# Interface substitutions in a nanobody designed against a GAF domain protein

The target was a GAF domain-containing protein from Comamonadaceae.

Target sequence: MKMNPFAPSDFGPDSISVRVSELLVATADNTDEGIDRSIGEVLKLLRERMGMDVVFVSEFVNGERVFRKVDQAPGVKVIAEGEGAPLEQSWCQRVVDGRLPQYIADAKKEPAAAPLLKELPFPIGTHLSTPLVLGNGEVYGTLCCFSFEPNGHVSFEDLTRLKLTAKLAAQRLESRRQAQASAPAPARRAAGGVPDWQLKPK

Starting nanobody, numbered sequentially along the chain: ELQLVESGGGLVQAGGSLTVSCAASGRTISNYAMGWSRQAPGKERELVAVITIGGNTFYADTVKGRFTISRDNAKNTLYLQMNSLKPEDTAMYYCAAADGFLRAWKYWGQGTQVTVSG

Here is the predicted structure of the unmutated complex.
Amino acid sequence: MKMNPFAPSDFGPDSISVRVSELLVATADNTDEGIDRSIGEVLKLLRERMGMDVVFVSEFVNGERVFRKVDQAPGVKVIAEGEGAPLEQSWCQRVVDGRLPQYIADAKKEPAAAPLLKELPFPIGTHLSTPLVLGNGEVYGTLCCFSFEPNGHVSFEDLTRLKLTAKLAAQRLESRRQAQASAPAPARRAAGGVPDWQLKPK
Amino acid sequence: ELQLVESGGGLVQAGGSLTVSCAASGRTISNYAMGWSRQAPGKERELVAVITIGGNTFYADTVKGRFTISRDNAKNTLYLQMNSLKPEDTAMYYCAAADGFLRAWKYWGQGTQVTVSG
């Protein structure tokens, strides 16, 4: 592996990036629960580091943006896992197709975002969002975070970290999707041809 | 099938106070983000106050510090306490509900008129 000696970020990853890699790469648990737990821990870490109010992973499925994993600051509940909305109306889709910047310091001052604010049941100040792109180029969804008020402590370094996180999370999500697509249907059979659903273990 | 009915509007002098209410039926409001919008004649509708599913509140700059949104889940009712009223607050006030993040306001009441004189 070749380092670029002219890039300041080549001094090595920060401790947050190391922890993200540990949670998303080192986990051995590829169950849906294990992947969700790892992503949830990463989302909490990122939200706390940036001082943001909400962070989430969304999935684009059947024309909808669906929240798959959410972390919200203590006392904050503005979205819930499993909630969906038409994809074409979402900020997530606008980021993916370039109608919104991935880094918005103050949504009230961003011409592409400001008209959208009145349609939301809460304010958005600082908003970061990046696509979750699978190995085949398909957009799974987005990794997003925001604060209700503008957050002057958030920078492009935070977006860079969010993009790294999105890349690692997409690899985990792709592996899960591939495993699910290749797995036989869960029809259980005992020896002697009796389907396993007729047996009562557990 | 959530239905919303506002009440409590009326005439009040500038500097006065008024509480408007929004009674909900058909569904419990605890699972909805709720809000108040207002529209004065000839103006666009303005979102005034929001209370989220989790109880977080947000206000338009024009009313911040003067208006308080609250809800009583046991009574299935949303409130807007309006203090230090100004003639500029004169409008039809509408209750609204949204059943998810980034969904448009889906359920609306018929409105209640608030008129501030003087």

All structures and binding outcomes described here were computed predictions, not measurements.

## Step 1. G54D/W105F

Predicted affinity fell sharply with G54D/W105F. In the starting design, G54 in CDR2 grazed target K77, and W105 in CDR3 rested against target P121. The variant could not be placed reliably, and either the added charge or the smaller ring may have been responsible. The starting design remained the incumbent.

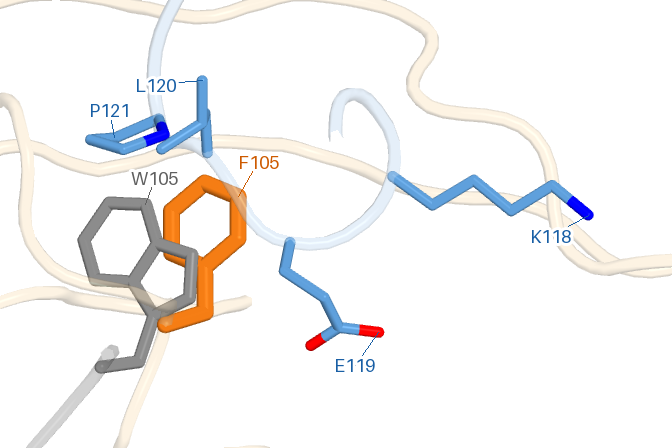
W105F beside target K118, E119, L120 and P121, with the old side chain gray, the new one orange and target residues blue. Here and below, any dashes link polar atoms that lie close in one sampled model; only those that persist from model to model count as bonds in the text.

## Step 2. G100A/L102F

The CDR3 pair G100A/L102F left predicted affinity about the same and was not retained. Position 100 stayed at the margin, near target E83. Whereas L102 had contacted target L120, F102 reached a wider hydrophobic patch that included F67, I79, W91 and F122. The extra contacts brought no evident benefit.

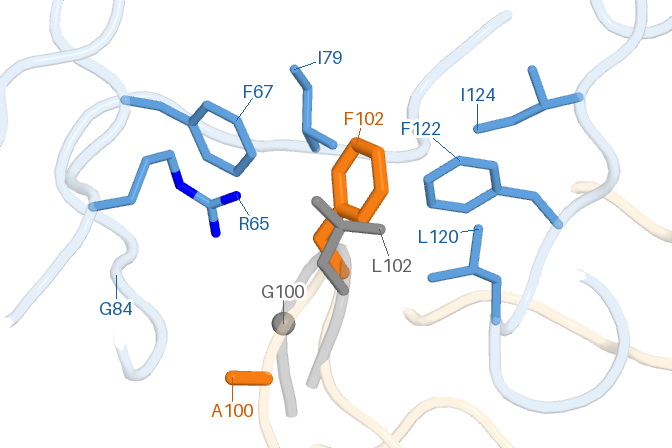
G100A/L102F with target F67, I79, L120, F122 and I124.

## Step 3. A33E/L102I

A33E/L102I was predicted to impair binding and was discarded. A33 in CDR1 had lain against target P121, and L102 against target L120. No dependable pose emerged, but a carboxylate beside the proline or a β-branched residue at 102 could have disturbed these nonpolar contacts.

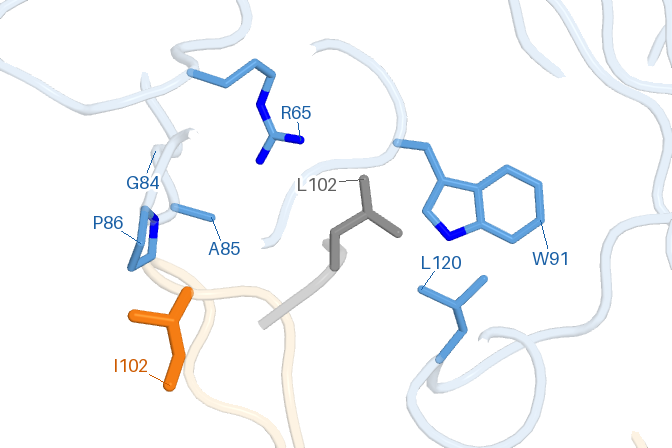
L102I, overlaid on the incumbent's pose, near target R65, W91 and L120.

## Step 4. N56T/G100K

N56T/G100K was expected to reduce affinity, so the incumbent stood. N56 had hydrogen-bonded to the target backbone at G75 and K77, while G100 only brushed target E83. Threonine may have been too short to keep those bonds, although the variant's placement was uncertain and the lysine could also have contributed.

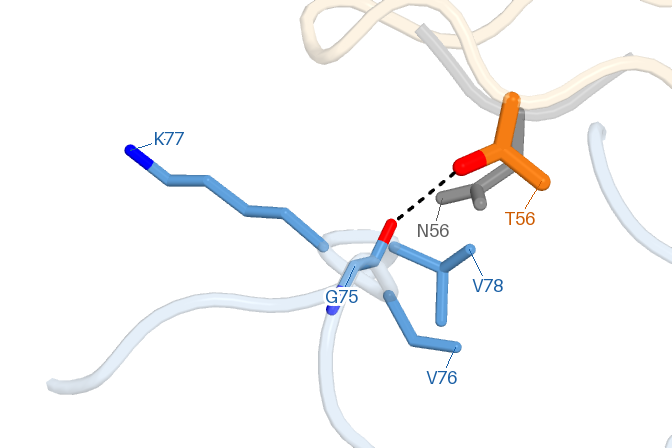
N56T beside target G75, V76, K77 and V78.

## Step 5. F101W/W105S

With F101W/W105S, predicted affinity fell steeply, and both substitutions were dropped. F101 had contacted target I79 and made a backbone hydrogen bond to target E83. The variant had no well-defined binding mode. As in step 1, a large loss accompanied removal of W105, suggesting that its broad ring mattered against target P121.

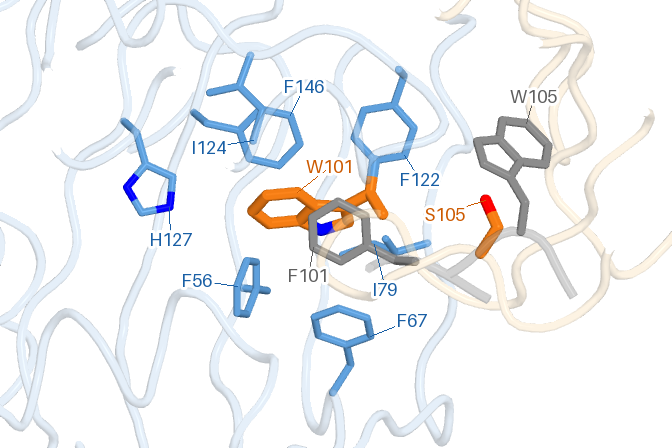
F101W/W105S with target F67, I79, F122 and F146.

## Step 6. N56S/F58Y

N56S/F58Y was predicted to impair binding severely and was rejected. F58 had nestled against target F122, P123 and F148, and no reliable complex was obtained after the change. Serine may have lost the hydrogen bonds of N56, or the tyrosine hydroxyl may have suited the nonpolar patch poorly.

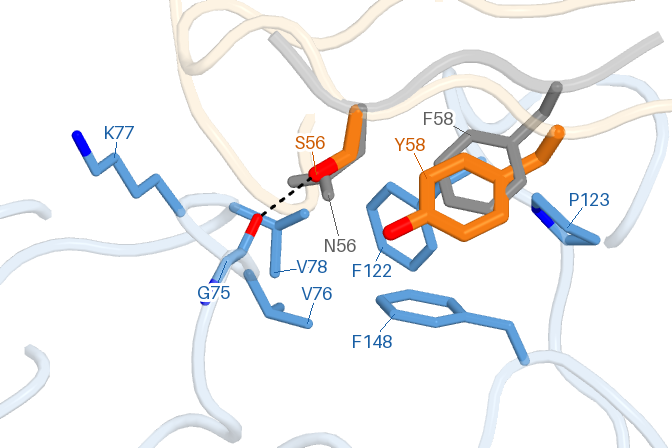
N56S/F58Y near target G75, K77, F122, P123 and F148.

## Step 7. G100L

The single substitution G100L was expected to reduce affinity and was not kept. Glycine's marginal contact with target E83 did not explain the loss, and the variant's pose was unresolved. Since alanine had been tolerated and the lysine variant had not, this part of CDR3 may have had little room for larger side chains.

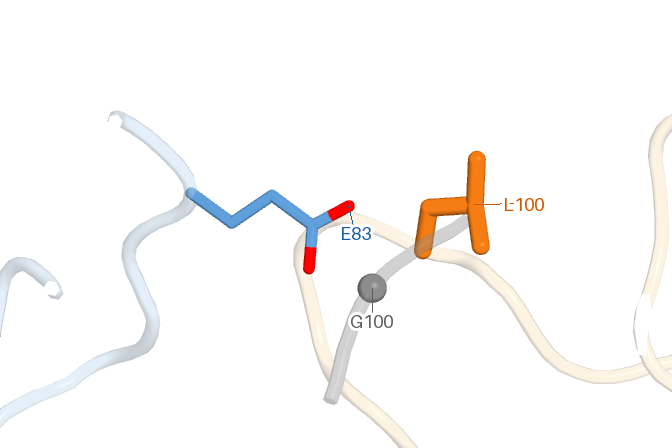
G100L beside target E83.

## Step 8. F101Y/A104Y

Predicted affinity rose with F101Y/A104Y, which became the incumbent. A104 had scarcely reached target E119, whereas Y104 lay against target A85, Q89, E119 and L120 and hydrogen-bonded to the Q89 backbone. Position 101 exchanged its contacts with target I79 and E83 for a main-chain hydrogen bond with G84.

Elsewhere, framework R45 gained contact with target K118, while L102 left target L120 and R103 lost its bond to the target G84 backbone. The larger residue at 104 plausibly filled unused space, but neither substitution was tested alone.

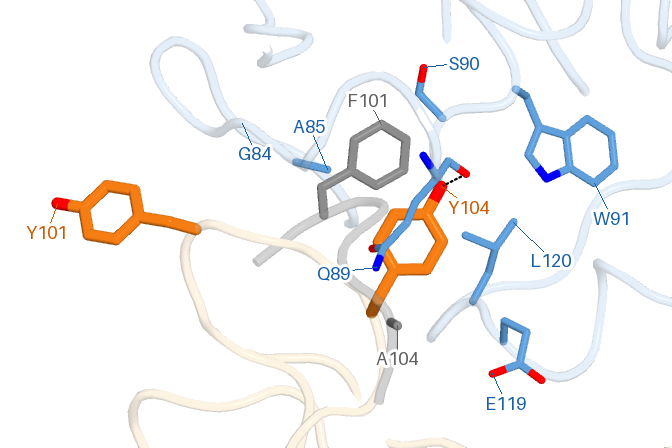
F101Y/A104Y, with the old binder overlaid on the new pose, near target G84, A85, Q89, E119 and L120.

## Step 9. T52D/G54D

T52D/G54D was expected to reduce affinity greatly and was set aside. T52 had lightly touched target K77, V78 and P121, and G54 had skimmed K77. The variant found no convincing pose. Both G54D variants had now fared very badly, suggesting that the nearby target lysine did not offset the cost of desolvating an aspartate or losing glycine's flexibility.

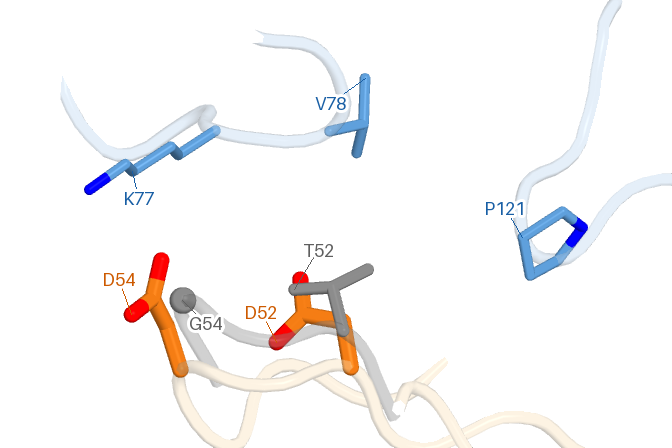
T52D/G54D with target K77, V78 and P121.

## Step 10. A98E/Y104F

Predicted affinity held roughly steady with A98E/Y104F, and the incumbent was unchanged. E98 contacted target P121 as alanine had. F104 kept target Q89 and E119 but lost A85, L120 and the hydrogen bond, while T52 settled against target V78. The ring at 104 may therefore have mattered more than its hydroxyl.

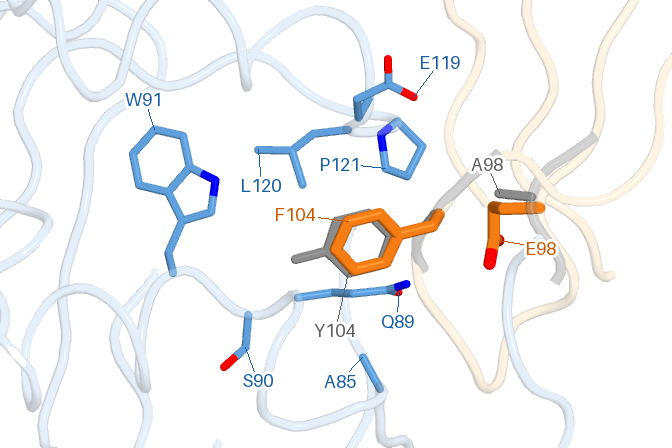
A98E/Y104F near target A85, Q89, E119 and P121.

## Step 11. Y101S/Y104D

Y101S/Y104D produced a large fall in predicted affinity and was discarded. No trustworthy pose showed whether the main-chain bond from position 101 to target G84 survived. Aspartate at 104 removed the ring that had spanned target A85 to L120, and may also have repelled target E119.

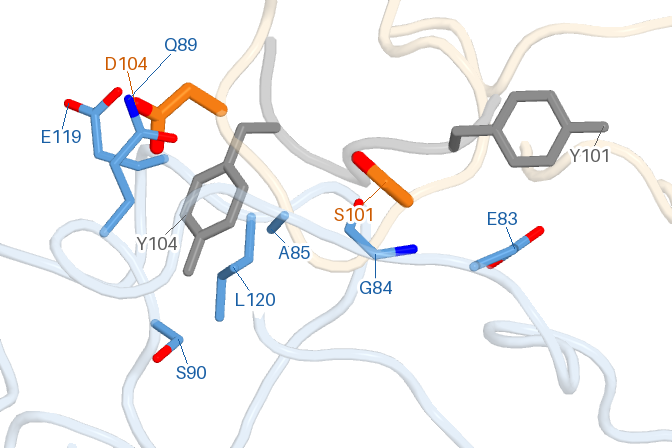
Y101S/Y104D, overlaid on the incumbent's pose, with target G84, A85, Q89 and E119.

## Step 12. D99I/Y101L

D99I/Y101L was predicted to impair binding markedly, leaving the incumbent in place. D99 had made no consistent target contact, and Y101 had bonded to target G84 through its backbone, which leucine could also do. These contacts did not account for the loss, and the variant could not be positioned with confidence.

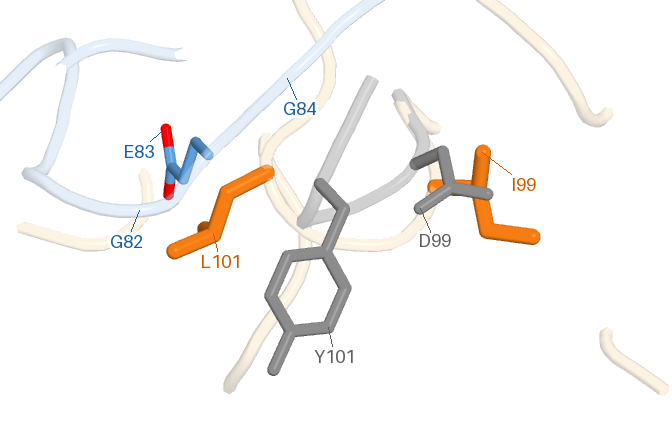
D99I/Y101L, overlaid on the incumbent's pose, beside target G82, E83 and G84.

## Step 13. Y101L/R103S

Y101L/R103S was expected to enhance affinity and was carried forward. L101 kept the main-chain bond with target G84. Position 103 traded a salt bridge with target E83 for a hydrogen bond to target R65, beside which a small neutral residue may have fitted better than another arginine.

In CDR2, T52 gained contact with target V78, I53 met target K77, and G54 formed a main-chain bond with K77, although F58 lost target F122. The tolerance of L101 here pointed to D99I as the liability in step 12, perhaps through loop shape.

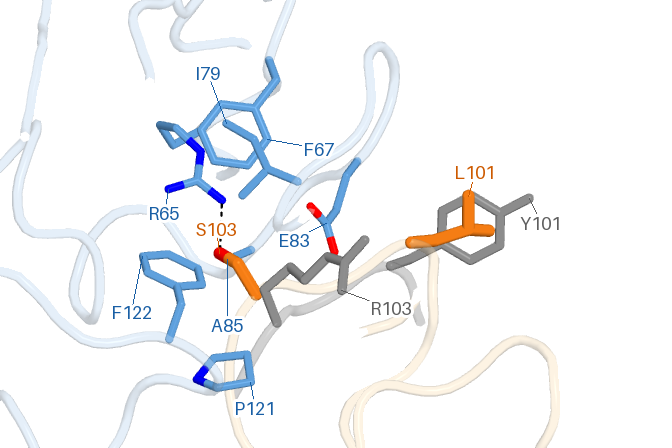
Y101L/R103S with target R65, F67, I79 and E83.

## Step 14. L101Y

The reversion L101Y made little difference to predicted affinity, so leucine stayed. Tyrosine preserved the main-chain bond with target G84, though I53 lost contact with target K77. The near equivalence of the two residues implied that R103S had supplied the preceding gain.

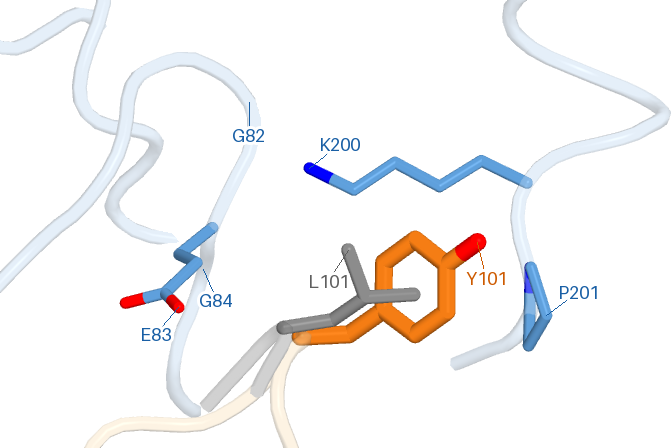
L101Y beside target G82, E83 and G84.

## Step 15. L101Y/L102F

Predicted affinity fell with L101Y/L102F, which was rejected. Y101 lay against target A80 and E83 instead of bonding to G84, and F102, like L102, made only glancing contacts. Binder residues 52 to 54 lost their recently gained contacts with target K77 and V78. Because L101Y alone was neutral, phenylalanine probably shifted the fit in this background, despite being tolerated in step 2.

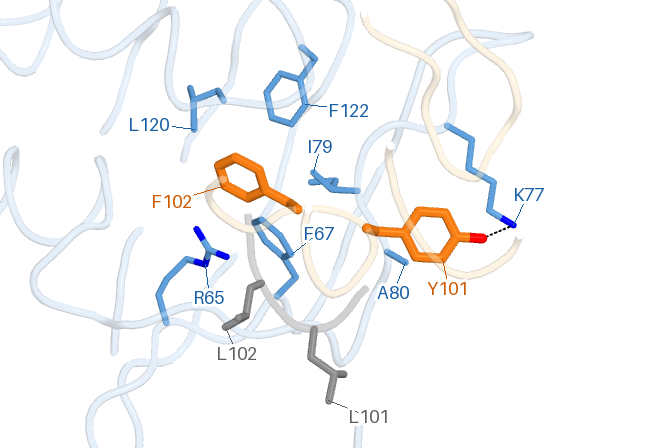
L101Y/L102F, with the old binder overlaid on the new pose, near target K77, I79, A80 and L120.

## Step 16. T52A

T52A was predicted to improve binding and was adopted. Alanine gave up threonine's hydrogen bond to the target K77 backbone but kept contact with target V78, and neighbouring I53 gained target I79. The smaller side chain may have let CDR2 sit more snugly against this loop.

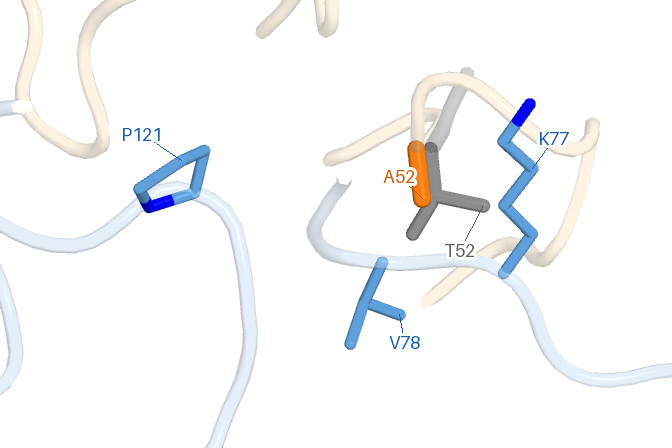
T52A with target K77, V78 and P121.

## Final design and target preferences

The best design carried T52A/F101L/R103S/A104Y. Its predicted affinity was far above that of the starting nanobody, and its interface was modelled with confidence.

Final sequence: ELQLVESGGGLVQAGGSLTVSCAASGRTISNYAMGWSRQAPGKERELVAVIAIGGNTFYADTVKGRFTISRDNAKNTLYLQMNSLKPEDTAMYYCAAADGLLSYWKYWGQGTQVTVSG

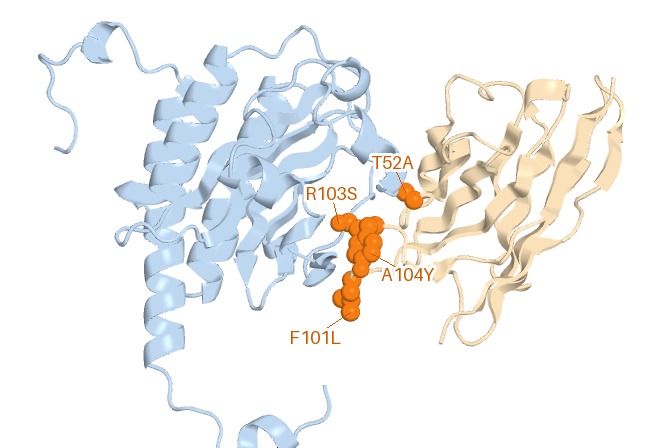
The final complex, with the target pale blue, the binder pale orange and side chains that differ from the start as orange spheres.

Around target P121, the predictions favored a nonpolar surface formed by binder A33, V50, A98 and W105, with F58 against target V78, P123 and F148. Along the target loop from G75 to I79, they favored a small A52 alongside hydrophobic I53, with G54 and N56 bonding to the target backbone.

In CDR3, the preferred arrangement had main-chain bonds from positions 101 and 102 to target G84, with leucine or tyrosine at 101 and leucine at 102. It also placed a small polar residue at 103, facing target R65 and F67, and an aromatic ring at 104, against target A85 and P86. Framework R45 and D61 formed modelled salt bridges with target E119 and K108, respectively, but were never varied.

The predictions disfavored bulk at binder position 100. On the weaker evidence of paired substitutions, they also disfavored acidic residues at 33, 52, 54 and 104, and replacement of N56, F58, D99 or W105.